# A nanobody on the helix and strands of HypA

The surface covered here belongs to the hydrogenase maturation factor HypA from Thermodesulfobium. It runs from a helix near the start of the chain, across a neighbouring strand, to a patch of strands and loops where hydrophobic side chains lie among glutamates. The binder is a 126-residue nanobody (VHH). All structures and outcomes come from structure prediction, and nothing has been measured.

Target sequence: MHEASIVQEIIDITTEQAKQNNAHKILEVEITVGAGAMIETDLLASAFDIMKGETMLEEAVLKINKVNLKLHCLNCGKISESDKMVSMECPYCHSFETIIESGREMLINKIIAE

Starting nanobody: QVQLVESGGGLVQAGGSLRLSCAVSGRTFGIELMGWFRQAPGKEREFVATIYVSDDVIFYADSVKGRFTISRDTAKNMVFLQMNSLKIEDTALYYCAVLGTDSSRYRLNPGQKLYWGQGTQVTVSS

Computed backbone of the complex, before any changes:
């Protein structure tokens, strides 16, 4: 399961960070998930709840912050923004000469531990 | 981590010229594109000019074509913006940007990231 691999990585990274700061228990993990990251956030949250047992995250809450996909078109200069996964094609001029400003990332933002 | 430092901004009369510079340092592997964006007060940050590192293909925003020239110094990891025939509407905070590999351990998916400088102010007066 793709979501399970992401959750295992969350557990590994946050556990390592907590140990480096002499913490023993993780209470909260906040992640940012862009609309273009192609992840089902409900499935990710369910996998987290299953996999956190008998880890430093056993009592942790996963908070998911969703952000829009924002594209700049280098052909027509227009900016597009979407709360859903869309192609890299500019919706105005149909050029593929676009760059993503934000909204494809999946990041750990914050860890609260004790 | 990639670090970007802009310079060359200032106050200039309409019709004048300025040259912006950006020094790119830190981890520079995987840089695909370098460029300039700008943000006027109360507006979104907008594309000005970009250059692709592999083939030097250049794109300009329509509003600056023929007046601005992007260039880079490959040996020094620098990118420049020569701004001629400046107009009052060119007044903005100008950001250097690079599109490079995101190797942050806190990134859970592979990809690239658009890195930004702090910006240099350009003010065009009548």

Numbering is sequential along each chain, with no antibody scheme applied. In the starting complex, the nanobody's CDR3 loop lies against target I10, I13 and the strand from M106 to I108, while CDR2 and the framework cover target H72, L74, E97 and I99. Every replacement is in the nanobody. Each mutant is compared with the parent sequence, the best design up to that point.

## L108R

L108, in CDR3, nestles among target E9, I10, M106 and I108 and makes a backbone hydrogen bond with M106. The predicted grip of the L108R mutant loosens greatly, and the parent sequence stays. No reliable binding arrangement emerges. Burying a charge among these largely hydrophobic neighbours is probably too costly, even with target E9 nearby.

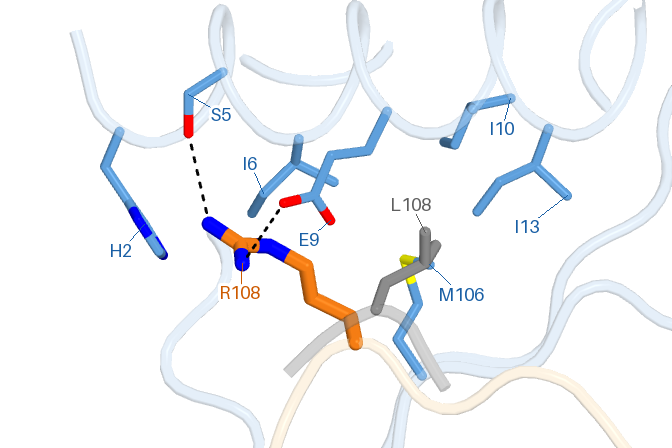
L108R beside target E9, I10, I13 and M106, with the old side chain gray, the new one orange and target residues blue. Here and below, any dashes link polar atoms that lie close in one sampled model; the text follows the consensus of the predictions, so the two can differ.

## N109Y

N109, in CDR3, touches target M106 and hydrogen-bonds to the backbone of target R104 and M106. With N109Y, predicted binding goes down steeply, so the replacement is dropped. Tyrosine still touches M106, but the hydrogen bonds vanish and nanobody R107 leaves target E105 and L107. Small contact gains nearby seem unable to make up for the compact amide.

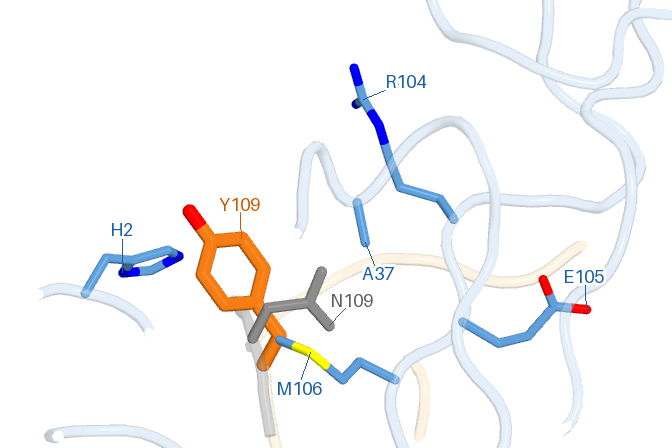
N109Y with target A37, R104, E105 and M106.

## T50R + L108F

T50, in CDR2, grazes target L74, while L108 fills the hollow by target I10 and M106. Introducing both replacements brings a large decline in predicted binding, and neither is kept. The complex cannot be modelled with confidence. A phenyl ring may crowd the hollow, or arginine may sit badly beside L74; this mutant cannot separate the two.

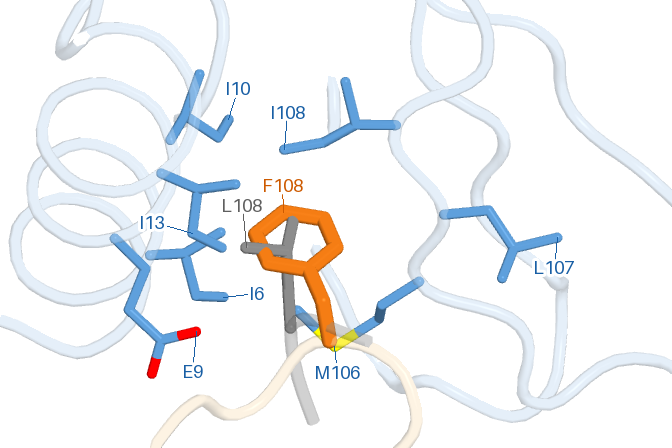
L108F with target I6, I10, I13, M106 and I108.

## Y106F + L108V

Y106, in CDR3, lies against target I13 and I108, hydrogen-bonds to Q17 and pairs its backbone with that of I108. L108 occupies the adjacent hollow. When both are replaced, predicted binding is greatly weakened, and the parent sequence stands. No dependable placement is found. Phenylalanine lacks the hydroxyl and valine has a shorter reach, so either could be responsible.

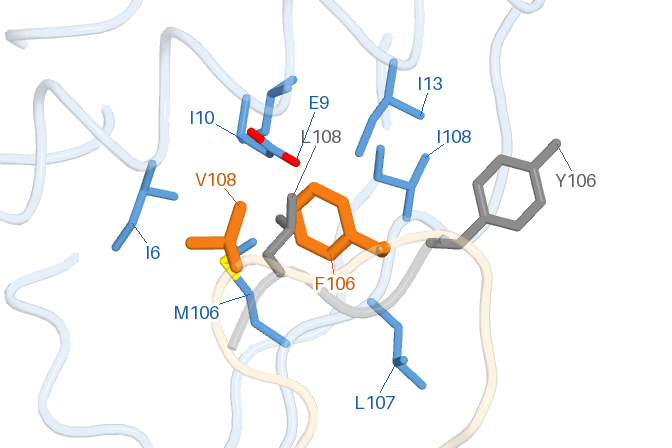
Y106F + L108V with target I10, I13, M106 and I108.

## R107S + N109K

R107, in CDR3, rests against target E105 and L107, and N109 bonds to the target backbone at R104 and M106. This mutant's modelled grip loosens sharply, and it is set aside. Serine only brushes target M106 and L107, while lysine bonds to the backbone of target A37 instead. The salt bridge from nanobody E44 to target K70 also disappears. Both replacements give up contacts, so both may contribute.

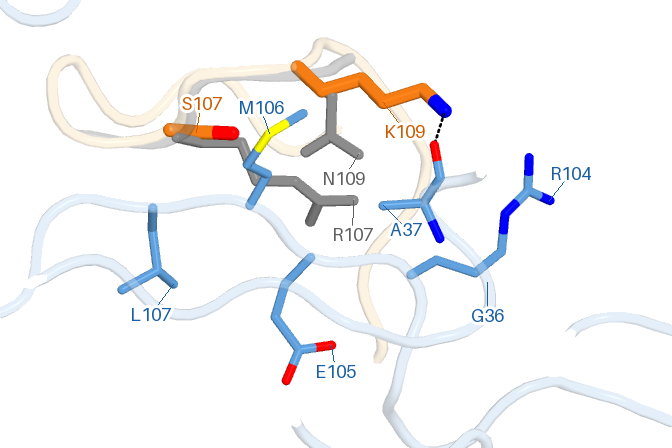
R107S + N109K with target A37, R104, E105, M106 and L107.

## Y52F

Y52, in CDR2, leans on target L74 and hydrogen-bonds to target E97. With Y52F, predicted binding goes down, and tyrosine is retained. The ring still meets L74, but the bond to E97 is gone, which plausibly explains the loss. Elsewhere, nanobody F47 gains contact with target G77 and the salt bridge to target K70 breaks.

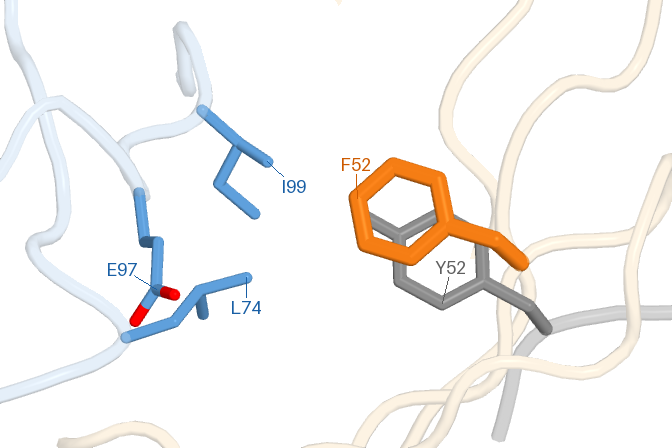
Y52F with target L74, E97 and I99.

## L99V + N109Q

L99, in CDR3, makes glancing contact with target I99, and N109 holds the backbone of target R104 and M106. Introducing this pair gives a steep decline in computed binding, leaving the parent sequence unchanged. Valine has no lasting target contact. Glutamine touches target M106 without the hydrogen bonds, and nanobody R107 loses its contacts. The longer amide seems out of register, although valine's share is unknown.

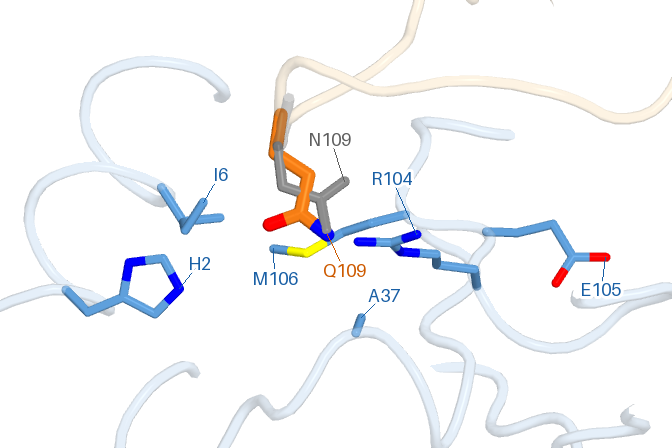
N109Q with target A37, R104, E105 and M106.

## Y106R + L114Y

Y106 spans target I13, Q17 and I108, while L114, late in CDR3, contacts target E101. When both replacements enter the parent sequence, predicted binding is severely weakened, and they are discarded. The nanobody has no trustworthy position on the target. Arginine may be a poor partner for the isoleucines, but added bulk at 114 could also interfere.

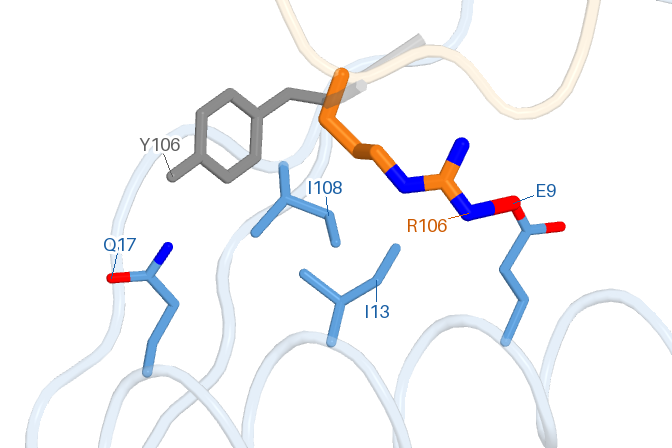
Y106R with target E9, I13, Q17 and I108.

## F59H

F59, in CDR2, lies against target L74 and E97. The predicted grip of the F59H mutant tightens, and it becomes the parent sequence. Histidine touches the same residues, so the contacts alone do not explain the gain. A ring with polar nitrogens may better suit a boundary between a leucine and a carboxylate.

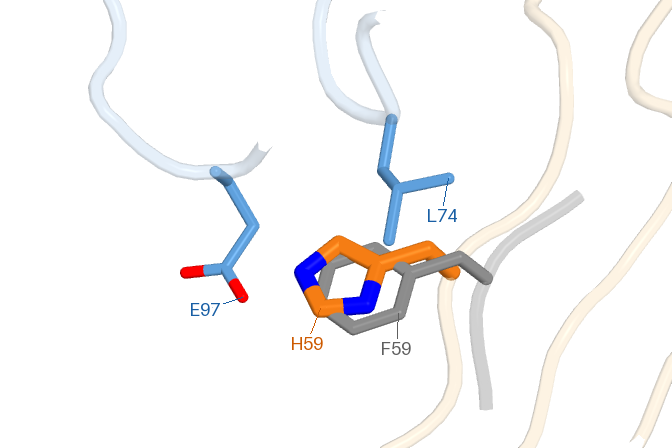
F59H with target L74 and E97.

## L99I + R105K

In this parent, L99 skims target I100, and R105, also in CDR3, skims target I13 and Q17. With L99I + R105K, predicted binding goes up, and both are carried forward alongside F59H. Isoleucine now settles against target I99, while lysine keeps the light contacts and the charge of arginine. Better hydrophobic packing is a plausible cause, but neither replacement is tested alone.

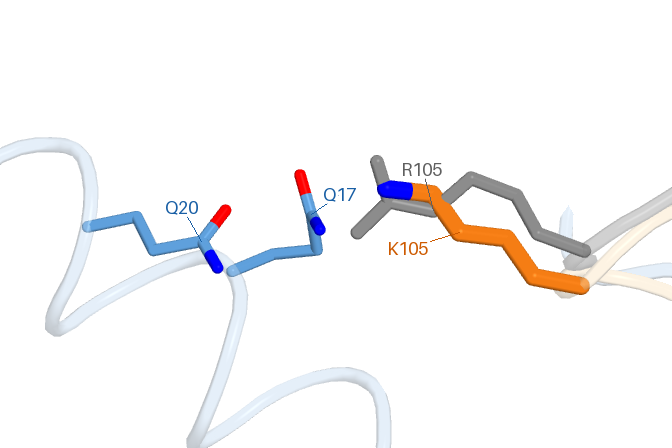
R105K with target Q17 and Q20.

## Y106L + L114S

Y106 covers target I13, Q17 and I108 and hydrogen-bonds to Q17; L114 meets target E101. Introducing these smaller residues produces a large decline in predicted binding, and neither is adopted. No convincing complex is modelled. Leucine gives up the ring and hydroxyl, and serine offers little surface, so either site could account for the loss.

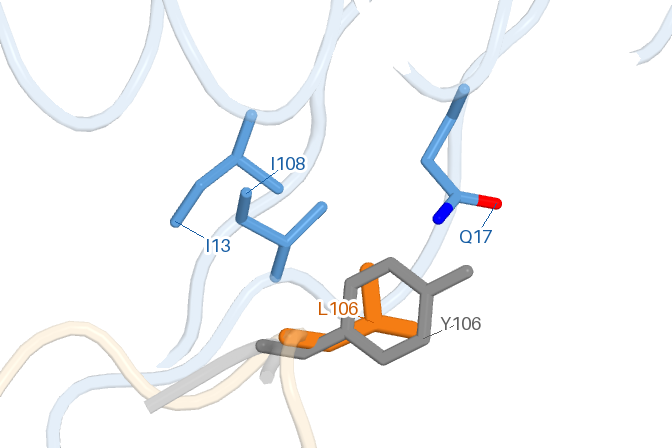
Y106L with target I13, Q17 and I108.

## K105Q

K105 only brushes target I13 and Q17. When glutamine takes its place, predicted binding is greatly weakened, so lysine stays. Q105 has no steady contact, nanobody R107 parts from target E105, and nanobody E44 loses a contact with target I79. Such light contacts hardly explain so large an effect. The positive charge shared by arginine and lysine may matter near this glutamate-rich surface.

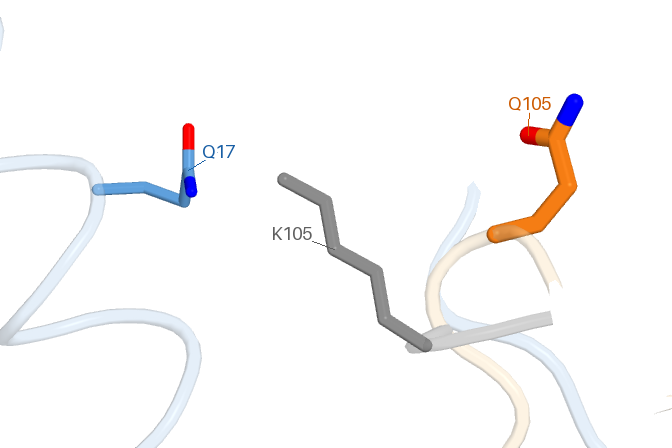
K105Q with target Q17.

## N109Y

In the current parent, N109 touches target E105 and M106 and still bonds to the backbone of R104 and M106. The predicted grip of the N109Y mutant again loosens drastically, and asparagine remains. This time no confident arrangement is found. The replacements adopted elsewhere do not appear to make a bulky ring acceptable here.

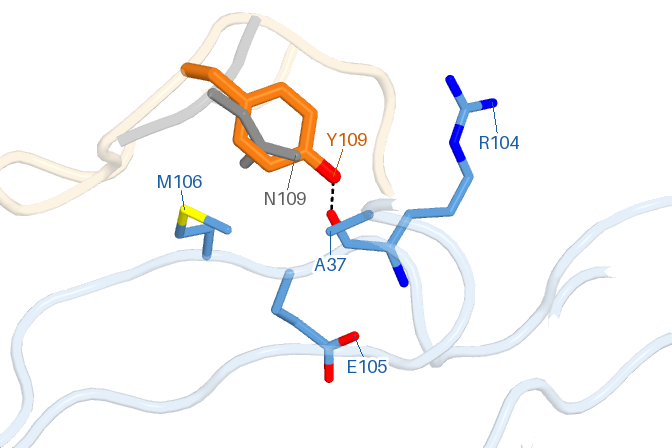
N109Y with target A37, R104, E105 and M106.

## D102E + Y106F

D102, in CDR3, grazes target L107, and Y106 hydrogen-bonds to target Q17. With both replaced, computed binding goes down sharply, and the mutant is dropped. Phenylalanine preserves the ring contacts and the backbone bond to target I108, but not the bond to Q17. E102 makes no lasting contact, and nanobody N109 leaves target E105. The missing hydroxyl is a likely cause, though D102E may contribute.

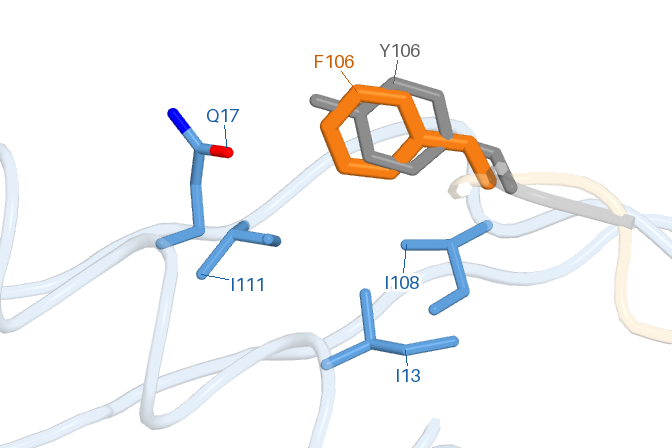
Y106F with target I13, Q17 and I108.

## Y52F + N109D

Y52 now contacts only target L74, while N109 keeps its bonds to the target backbone. Introducing this pair leads to a large decline in predicted binding, and the parent sequence holds. The nanobody cannot be placed reliably. Aspartate matches asparagine in size but cannot donate hydrogen bonds, and it brings negative charge near target E105. Y52F was unfavorable alone in an earlier parent and may add to the loss.

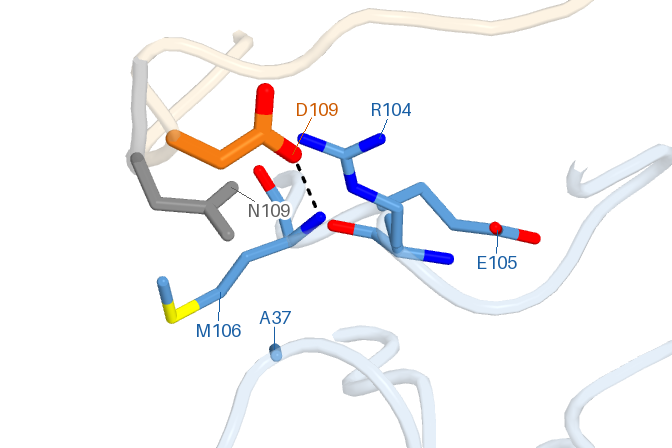
N109D with target A37, R104, E105 and M106.

## N109K

Here the bonds from N109 to the backbone of target R104 and M106 are probed by lysine alone. When it is introduced, predicted binding is much weakened, and the replacement is not kept. Lysine touches target M106 and again reaches the backbone of A37, while nanobody R107 loses target E105 and L107. A hydrogen bond to a different site apparently cannot substitute for those of asparagine.

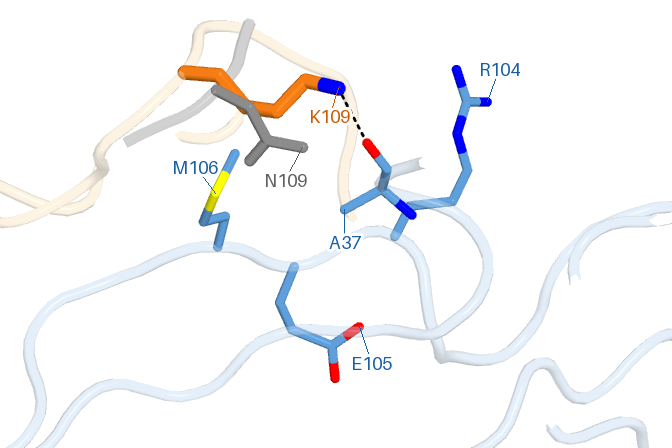
N109K with target A37, R104, E105 and M106.

## T50I + Y106S

T50 lies at the fringe of target L74, and Y106 bridges target I13, Q17 and I108. The modelled grip of this mutant loosens greatly, and the parent sequence is retained. Isoleucine makes fuller contact with L74, but serine meets only target L107. The nanobody shifts, gaining a backbone bond from N109 to target M106 while losing contacts at its own E44, Y52 and R107. Removing the tyrosine probably unseats CDR3, although T50I is not tested separately.

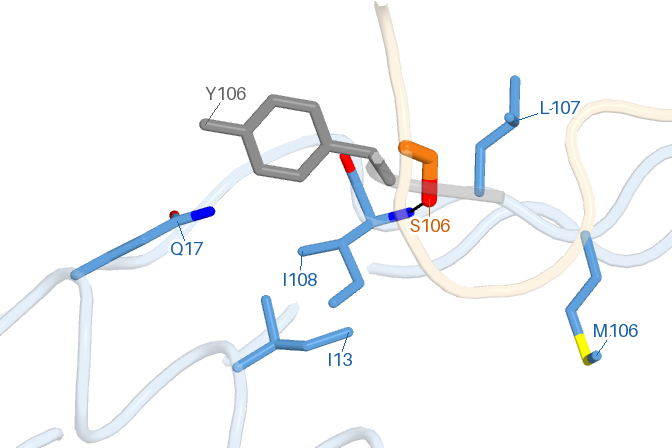
Y106S with target I13, Q17, L107 and I108.

## K113L

K113, in CDR3, has no persistent contact with the target. With K113L, predicted binding goes down steeply, and lysine is kept. Leucine reaches target R104 and E105, while nanobody R107 and N109 both lose contact with E105. The new side chain may displace more useful neighbours, or the lost positive charge may matter.

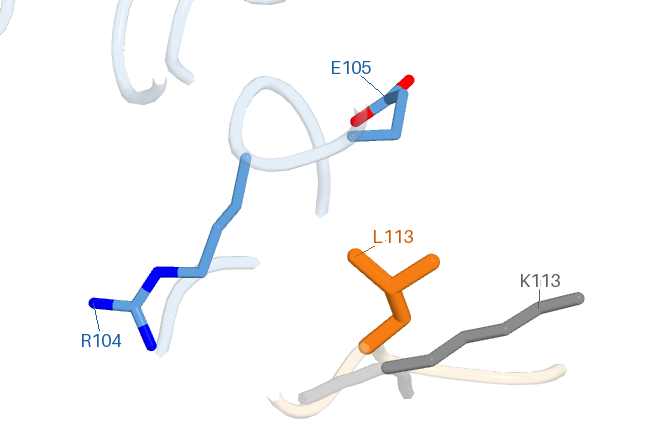
K113L with target R104 and E105.

## The resulting design

The best design carries F59H + L99I + R105K. It is predicted to bind far better than the starting nanobody, with a confidently modelled interface in which H59 hydrogen-bonds to target E97.

Final nanobody: QVQLVESGGGLVQAGGSLRLSCAVSGRTFGIELMGWFRQAPGKEREFVATIYVSDDVIHYADSVKGRFTISRDTAKNMVFLQMNSLKIEDTALYYCAVIGTDSSKYRLNPGQKLYWGQGTQVTVSS

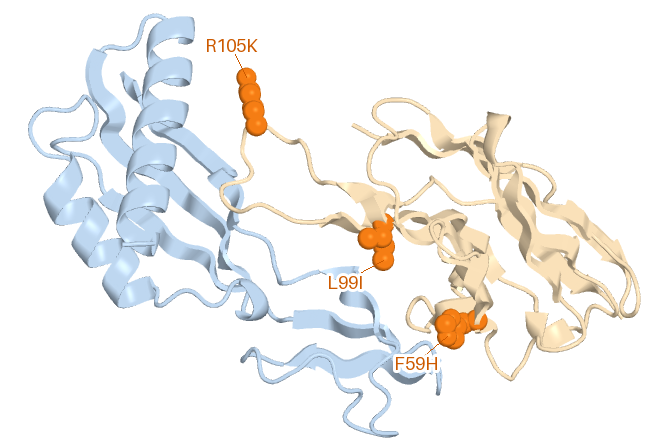
The whole final complex, with the target pale blue, the nanobody pale orange and the side chains that differ from the start as orange spheres.

## What HypA asks of a binder

The predictions favor a CDR3 that pairs its backbone with target M106 and I108 and presents closely fitted side chains. Nanobody position 108 suits leucine, in the hollow by target I10. Position 109 suits asparagine, whose short amide reaches the backbone of target R104 and M106. Position 106 suits tyrosine, with its ring against target I13 and its hydroxyl toward Q17, although it was only ever replaced together with another residue. Nanobody R107 supports this segment against target E105 and L107.

Around target L74 and E97, the predictions favor rings with a polar group: tyrosine at nanobody 52 and histidine at 59. Isoleucine at nanobody 99, facing target I99, is favored in combination with lysine at 105. The framework residues F37, F47 and W116 complete the interface but were not varied.

The models argue against a charge at nanobody 108, a longer or bulkier residue at 109, and neutral replacements for the lysines at 105 and 113. Those lysines show that a residue with little direct contact can still matter to predicted binding, and that a new contact need not bring a gain.